# Minibinder design against a putative pterin-4-alpha-carbinolamine dehydratase

The target is a putative pterin-4-alpha-carbinolamine dehydratase from Chloroflexota, possibly a single domain of the full protein. The site consists of a helix, a neighboring edge strand and the loop between them. The binder is an 81-residue miniprotein.

Target sequence: MSLLNKDCVKTRAETPKLQDTEIKELLKETPCWTISHETKIPHLIREFEFSDFASSLEFVNQVGVDSDKQDHHPKIVLEWGLVRVEWWTHSIGGLHINDFIMAFRCDRIYE

Starting binder: QRRRAREAEREALRQIRQSVQRLFQRLRKRRSARARIEERTSRRGGYLELVVTFTFPNANNDQFILIFRFPFPPDRRRQRQ

Predicted structure:
Amino acid sequence: MSLLNKDCVKTRAETPKLQDTEIKELLKETPCWTISHETKIPHLIREFEFSDFASSLEFVNQVGVDSDKQDHHPKIVLEWGLVRVEWWTHSIGGLHINDFIMAFRCDRIYE
Amino acid sequence: QRRRAREAEREALRQIRQSVQRLFQRLRKRRSARARIEERTSRRGGYLELVVTFTFPNANNDQFILIFRFPFPPDRRRQRQ
Repeated sequence: MSLLNKDCVKTRAETPKLQDTEIKELLKETPCWTISHETKIPHLIREFEFSDFASSLEFVNQVGVDSDKQDHHPKIVLEWGLVRVEWWTHSIGGLHINDFIMAFRCDRIYE
Repeated sequence: QRRRAREAEREALRQIRQSVQRLFQRLRKRRSARARIEERTSRRGGYLELVVTFTFPNANNDQFILIFRFPFPPDRRRQRQ
């Protein structure tokens, strides 16, 4: 369904990970994001491009503030006018709907 | 030209420090976050990283990881020959 206006929910170690079919449907809501298997835990990732450093840093700050509000936090790498954002859920060691909610919110911040 | 590049780099570092300080103050106040800041170098990759990790003890040690990657000036190895 739509990820618009969704807030992150609390997770616990027993919370089930998303299944592949669920991930495929959620990726339709976040089409610029991909799943990385560089580590054993899959990460939902996107790279964002910026024309100058100040814009990229402001984006990082906005994502940081939103992460605090939603109590779900990412890995962010800032380099050379490029920002990579990675979402996954530590407590379950995998992907959860929270990761896609935050990815969608990142897309809205970037626009 | 080289002077302008150095000035831009210094401004970027200043902005990063301000942003990290503001974010840390917010997270420490609201989430009891602990922060660790590390500098890492990759001589083979030609960059320096400033790695900021916030850990949230009250949230199962969840983490917020920020990495700022800087290329450092080319190393002129006169040294060999």

All structures and binding effects here are model predictions, and experiments might show something different.

In the starting complex, the binder's first helix lies along the target helix from Phe53 to Asp68, and its third strand pairs with the target backbone from Pro74 to Leu78. Each mutant is compared with the parent, the best design up to that point.

## The strand pairing and its flanking helix

P71M is predicted to destabilize the complex. Neither proline nor methionine at this position in the binder's third strand holds a steady target contact. Farther away, binder Arg26 loses its salt bridge to target Asp68, while binder Asn60 gains contact with target Ser91. The local contacts leave the result unexplained, and Pro71 stays.

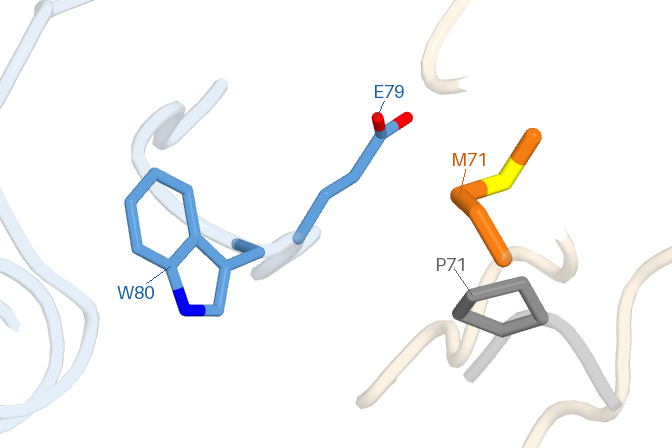
P71M beside target Glu79 and Trp80, with the old side chain in gray, the new one in orange and target residues in blue. Each close-up shows one of several predicted models, with close polar atoms joined by dashes; only those that persist from model to model count as bonds in the text.

R26F is predicted to be neutral. In the binder's first helix, Arg26 lies against target Asp68 and forms a salt bridge with it. Phenylalanine gives up the charge pair but touches both Asp68 and Val65, so the added nonpolar contact may offset the loss. The parent is unchanged.

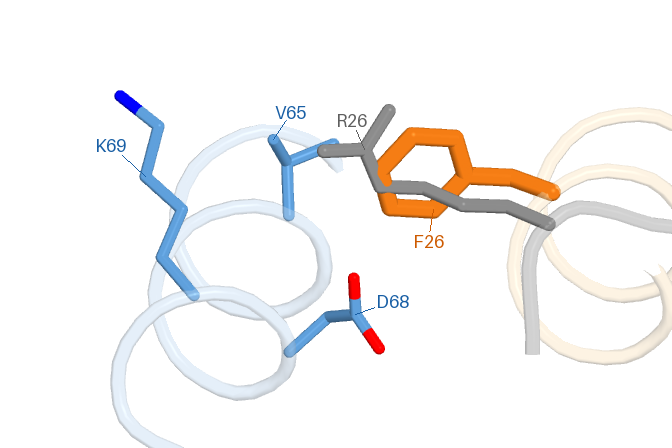
R26F with target Val65, Asp68 and Lys69.

With Q15L+F56L+L66S, the modelled interface deteriorates sharply, and the binder can no longer be placed with confidence. In the parent, Gln15 only grazes target Phe53 and Leu57, loop residue Phe56 rests on target His73, and strand residue Leu66 covers target Ile76. A small polar serine could leave that isoleucine poorly covered, but the three effects cannot be separated. None is kept.

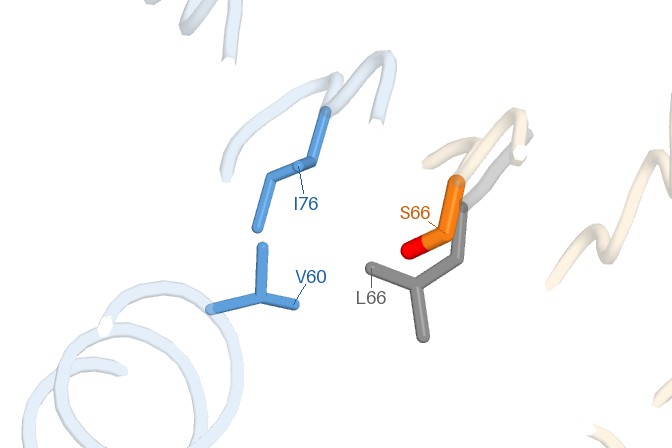
L66S with target Val60 and Ile76.

L23Y+F64Y+R69M is predicted to be strongly deleterious and is discarded. Binder position 23 moves from target Gly64 to Leu57 and Asn61, where the tyrosine hydrogen bonds to the backbone. Binder Tyr64 keeps the phenylalanine's contacts with target Gly64, His73, Pro74 and Ile76, but its hydroxyl finds no partner. Binder Met69 preserves the strand pairing while losing the salt bridge to target Glu79. Crowding, an unsatisfied hydroxyl or the missing charge could each contribute.

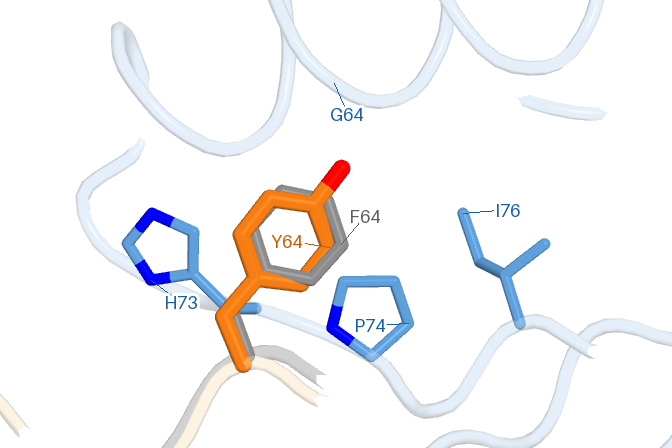
F64Y with target Gly64, His73, Pro74 and Ile76.

For I67F, the prediction is harmful. This binder strand residue keeps its backbone hydrogen bonds to target Ile76 and Leu78, and the ring adds Lys75 to the existing Val77 contact. The wider reach brings no benefit, perhaps because a compact, beta-branched side chain suits the paired strands better. Ile67 is retained.

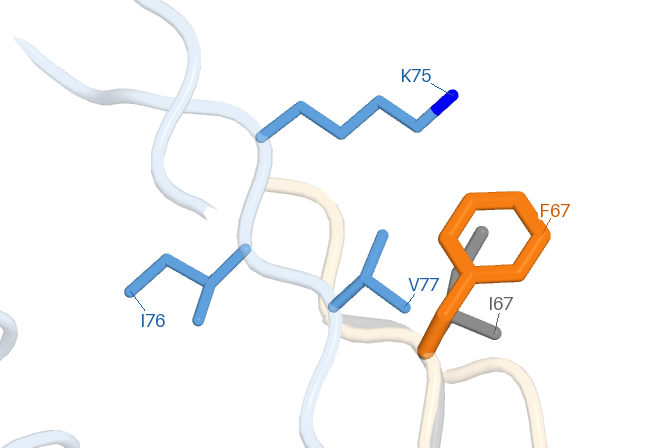
I67F with target Lys75, Ile76 and Val77.

## The helix face along target Phe53 to Asp68

L23M is predicted to stabilize the complex. The binder's leucine sits against target Gly64, whereas methionine lies on Asn61. A flexible, unbranched chain may let the two helices settle together more easily. Elsewhere, binder Arg26 reaches target Val65 and binder Asn60 hydrogen bonds to the backbone of target Thr11 and Ser91, although contacts with target Leu57 and His90 are lost. This mutant becomes the parent.

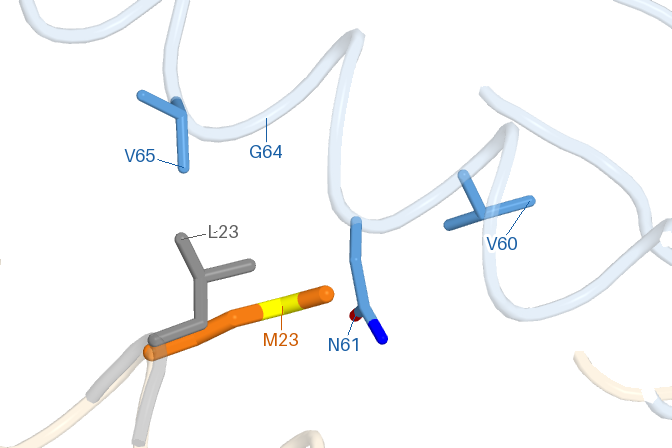
L23M with target Val60, Asn61, Gly64 and Val65.

The modelled interface improves with E9L+I16V+R26Y. All three lie in the binder's first helix. Position 9 has no steady target contact in either form, and Val16 stays on target Phe53. Tyr26 replaces the salt bridge to target Asp68 with a hydrogen bond and ring contact. Binder Met23 also gains target Gly64, and binder Phe70 gains target Phe53. The helix may be better seated, though no single substitution can be credited. All three carry forward.

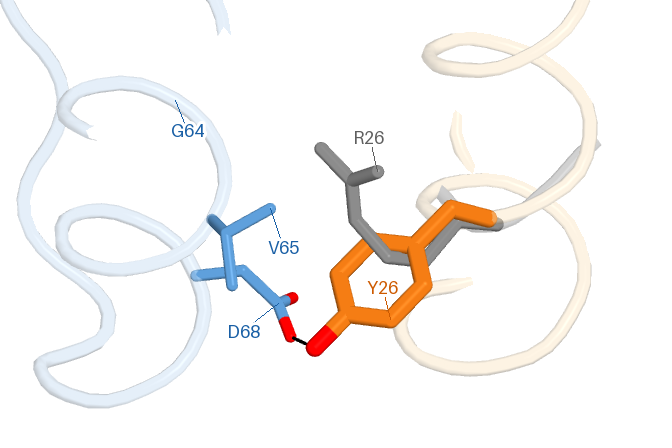
R26Y with target Gly64, Val65 and Asp68.

A12E+L66I+Q79M is predicted to be harmless but no help. In the parent, Ala12 touches target Phe53 and Trp80, and glutamate keeps only Phe53. Binder position 66 trades target Ile76 for Val60, one nonpolar partner for another. Position 79, in the binder's second helix, makes no steady contact either way. The parent stands.

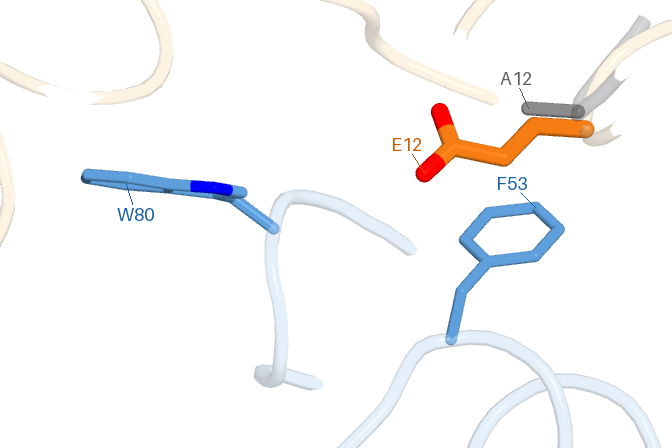
A12E with target Phe53 and Trp80.

M23K+L27R+R80F is predicted to destabilize the complex severely. Binder Lys23 loses the methionine's contact with target Gly64 and only brushes Asn61, while binder Phe80 scarcely reaches target Trp80. Binder Arg27 gains a salt bridge to target Asp68, but neighboring Tyr26 loses its hydrogen bond to that residue. A charge in the closely fitted space between the helices is a plausible cause. The mutant is dropped.

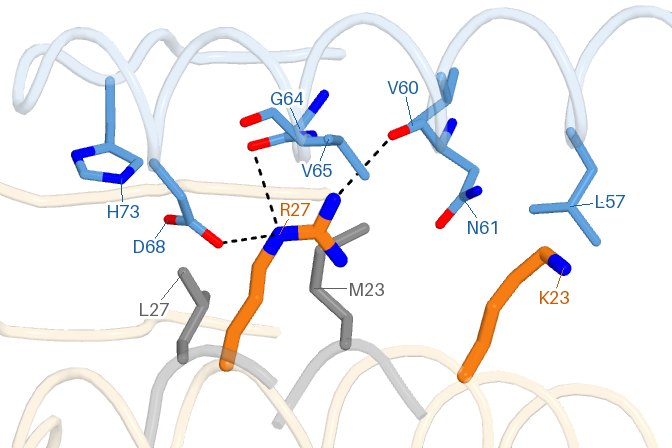
L27R and M23K with target residues including Asn61, Gly64, Val65 and Asp68.

A large deleterious effect is predicted for A12Q+M23G+Y26N. Binder Gln12 no longer holds target Phe53 or Trp80, Gly23 has only a faint contact with target Asn61, and Asn26 lets go of target Asp68. The helix thus loses support along its length, and glycine may also weaken the helix itself. These substitutions are not kept.

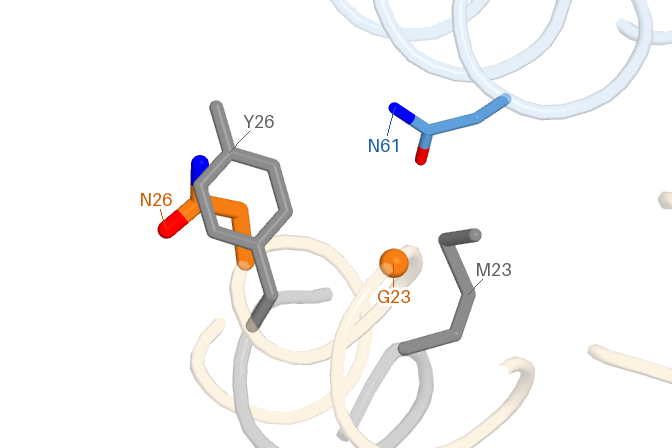
M23G and Y26N near target Asn61, with the old binder superimposed on the new pose.

## The patch around target His73

F56L+F64L+F68Y is predicted to be beneficial. Binder Leu56 still rests on target His73, and binder Tyr68 on target Leu78. Binder Leu64 keeps His73 and Pro74 but releases target Gly64 and Ile76. Meanwhile, binder Met23 gains target Val65 and binder Asn60 reaches target Val9 and Lys10, while several contacts with target Asp68 disappear. Smaller side chains may allow the binder loop to settle closer, although the substitutions are not isolated. F56L also appeared with Q15L and L66S, so it is evidently not harmful in every setting. This mutant is the new parent.

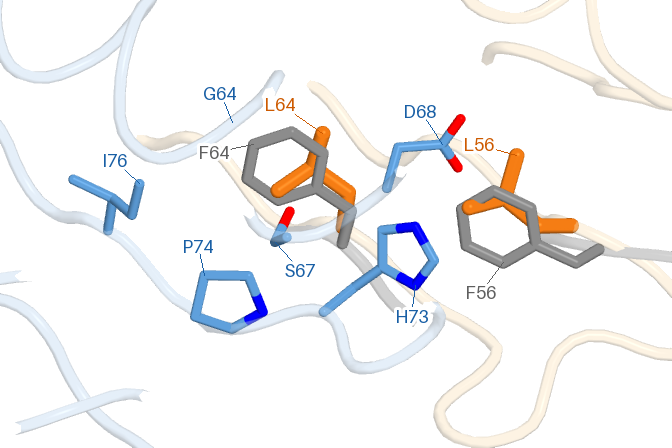
F64L and F56L with target residues including Gly64, His73, Pro74 and Ile76.

## The first helix and the interface margins

S19D is predicted to be very harmful. Like the serine, the aspartate in the binder's first helix touches target Leu57 and hydrogen bonds to Asn61, though binder Met23 loses target Val65. The nearly unchanged contacts explain little. A likely cost is stripping water from a carboxylate beside a leucine, with no positive partner to compensate. Ser19 stays.

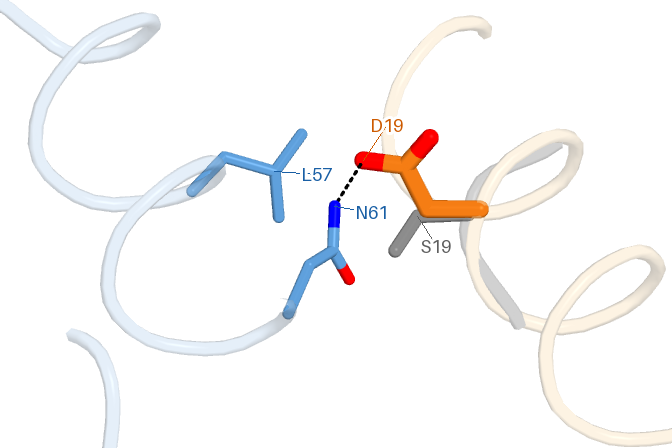
S19D with target Leu57 and Asn61.

The modelled interface also deteriorates greatly with A12G+S19D+R31H. Binder Gly12 hardly meets target Phe53, and Asp19 again sits at target Leu57 and Asn61. In the loop after the helix, His31 replaces salt bridges to target Asp68 and Asp71 with a hydrogen bond to Asp68. Since S19D is predicted to do major damage alone, it could account for this result. The parent is retained.

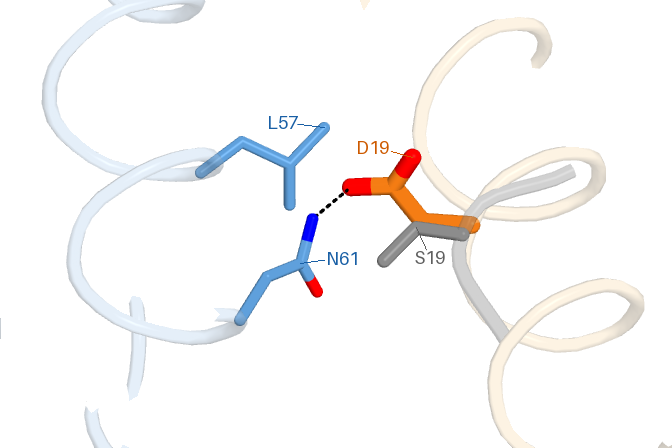
S19D, from A12G+S19D+R31H, with target Leu57 and Asn61.

A12G+R76E+R77I leaves predicted stability about the same. Glycine again gives up most of the contact with target Phe53, and binder positions 76 and 77, in the second helix, have no steady target contact before or after. The alanine's methyl group therefore seems dispensable here. The mutant is not adopted.

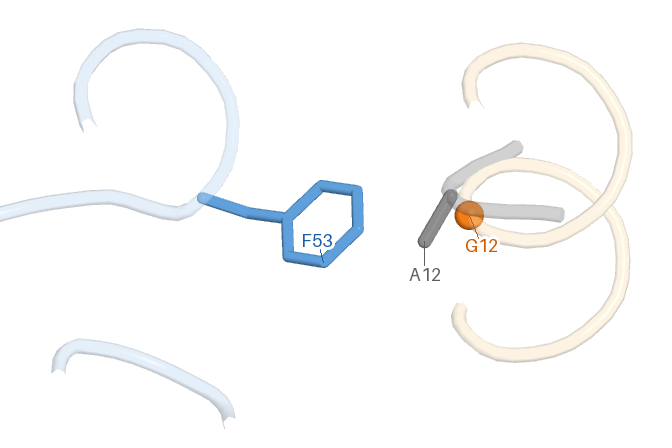
A12G with target Phe53.

V20M+G45P+L66I is predicted to be deleterious. Binder helix position 20 and loop position 45 remain off the interface, while Ile66 again shifts from target Ile76 to Val60. Binder Phe70 loses target Phe53, and binder Met23 loses target Val65, despite a new salt bridge from binder Arg44 to target Glu79. L66I was tolerated in an earlier combination, so the other two may be disturbing the binder's fold. None carries forward.

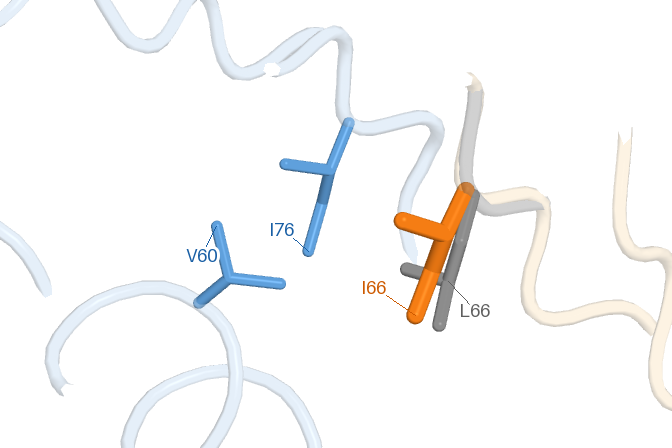
L66I with target Val60 and Ile76.

V52F is predicted to destabilize the complex. Neither side chain at this position in the binder's second strand has a steady target contact, so any effect is probably indirect. The larger ring may shift the binder's core, as binder Met23 loses target Val65 and binder Tyr68 gains target Leu57. Val52 is kept.

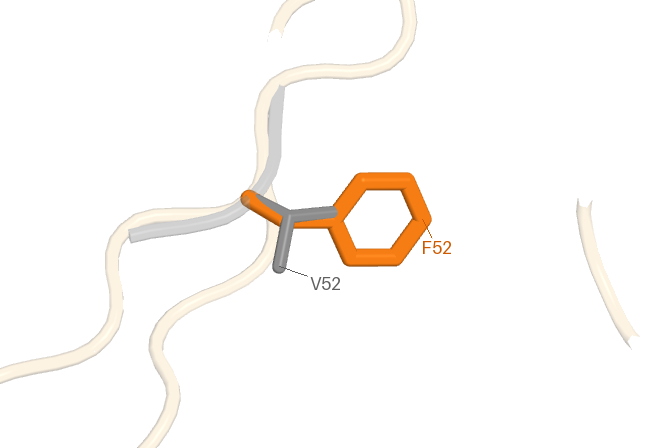
V52F, with no target residue close enough to be drawn.

The prediction for A8Q is neutral. Near the start of the binder's first helix, alanine has no steady target contact, and glutamine only skims target Trp80. Such a marginal contact appears to add little, and the parent stands.

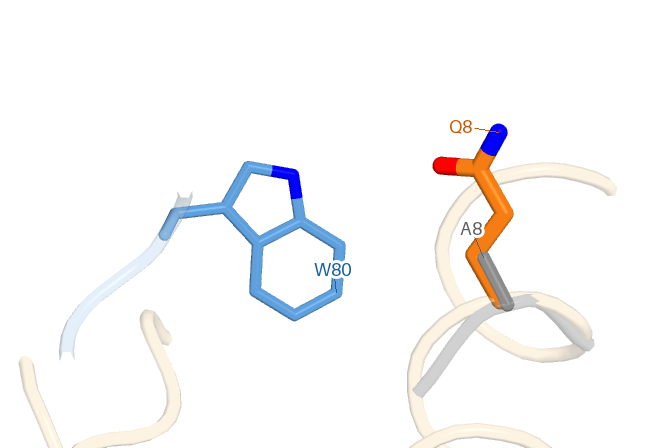
A8Q with target Trp80.

S19D+R31H+L66I is predicted to be harmful. Binder Asp19 lies against target Leu57 and Asn61 with its hydrogen bond intact, His31 gives up the salt bridges to target Asp68 and Asp71, and Ile66 touches both target Val60 and Ile76. The penalty is smaller than for S19D alone. The isoleucine's broader contact might soften it, but that effect is not isolated. The mutant is set aside.

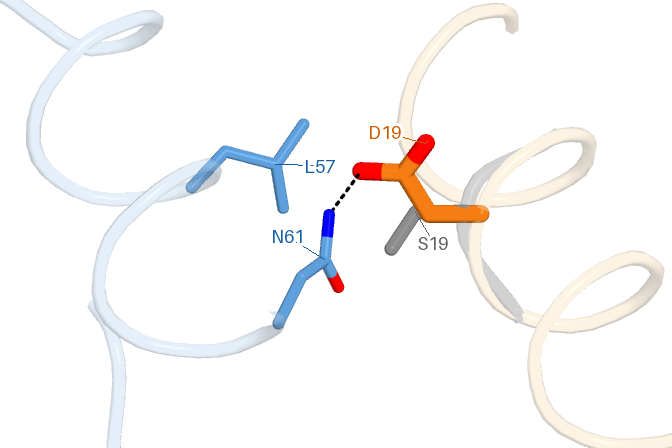
S19D, from S19D+R31H+L66I, with target Leu57 and Asn61.

## The whole interface

The best design carries E9L+I16V+L23M+R26Y+F56L+F64L+F68Y. It is predicted to form a far more stable complex than the starting binder, and its interface is modelled with confidence.

Final binder: QRRRAREALREALRQVRQSVQRMFQYLRKRRSARARIEERTSRRGGYLELVVTFTLPNANNDQLILIYRFPFPPDRRRQRQ

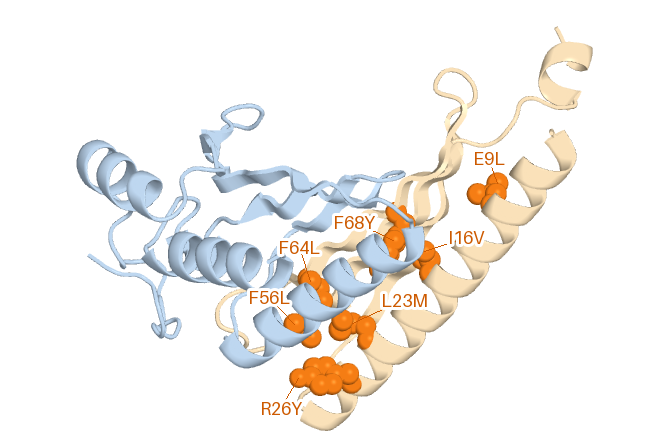
The final complex, with the target in pale blue, the binder in pale orange and side chains that differ from the start as orange spheres.

The predictions favor a binder that pairs with the target's edge strand while fitting a helix closely against the target helix. On the strand, binder Ile65, Ile67 and Arg69 provide backbone hydrogen bonds. Isoleucine is preferred to phenylalanine at 67, and the best design keeps a nonpolar residue at 66 over target Ile76 and an arginine at 69 opposite target Glu79. Leucines at binder positions 56 and 64, introduced together with Tyr68, suit target His73 and Pro74. Binder loop residues Asn60, Asn61 and Asp62 add hydrogen bonds around target Thr11, Asp71 and His90, though they were never varied.

Along the binder helix, the predictions favor a small, uncharged Ser19 facing target Leu57 and Asn61, and a flexible, nonpolar Met23 over target Asn61, Gly64 and Val65. Binder Val16 and Phe70 cover target Phe53. Position 26 accepts an aromatic ring, while Arg30 and Arg31 complement the acidic patch at target Asp68 and Asp71.

The clearest thing to avoid is aspartate at binder position 19. Tyrosine, lysine and glycine at 23, and serine at 66, are also suspect, although each appears only in combination. The predictions further disfavor phenylalanine at 52 and methionine at 71, even though neither makes steady contact with the target.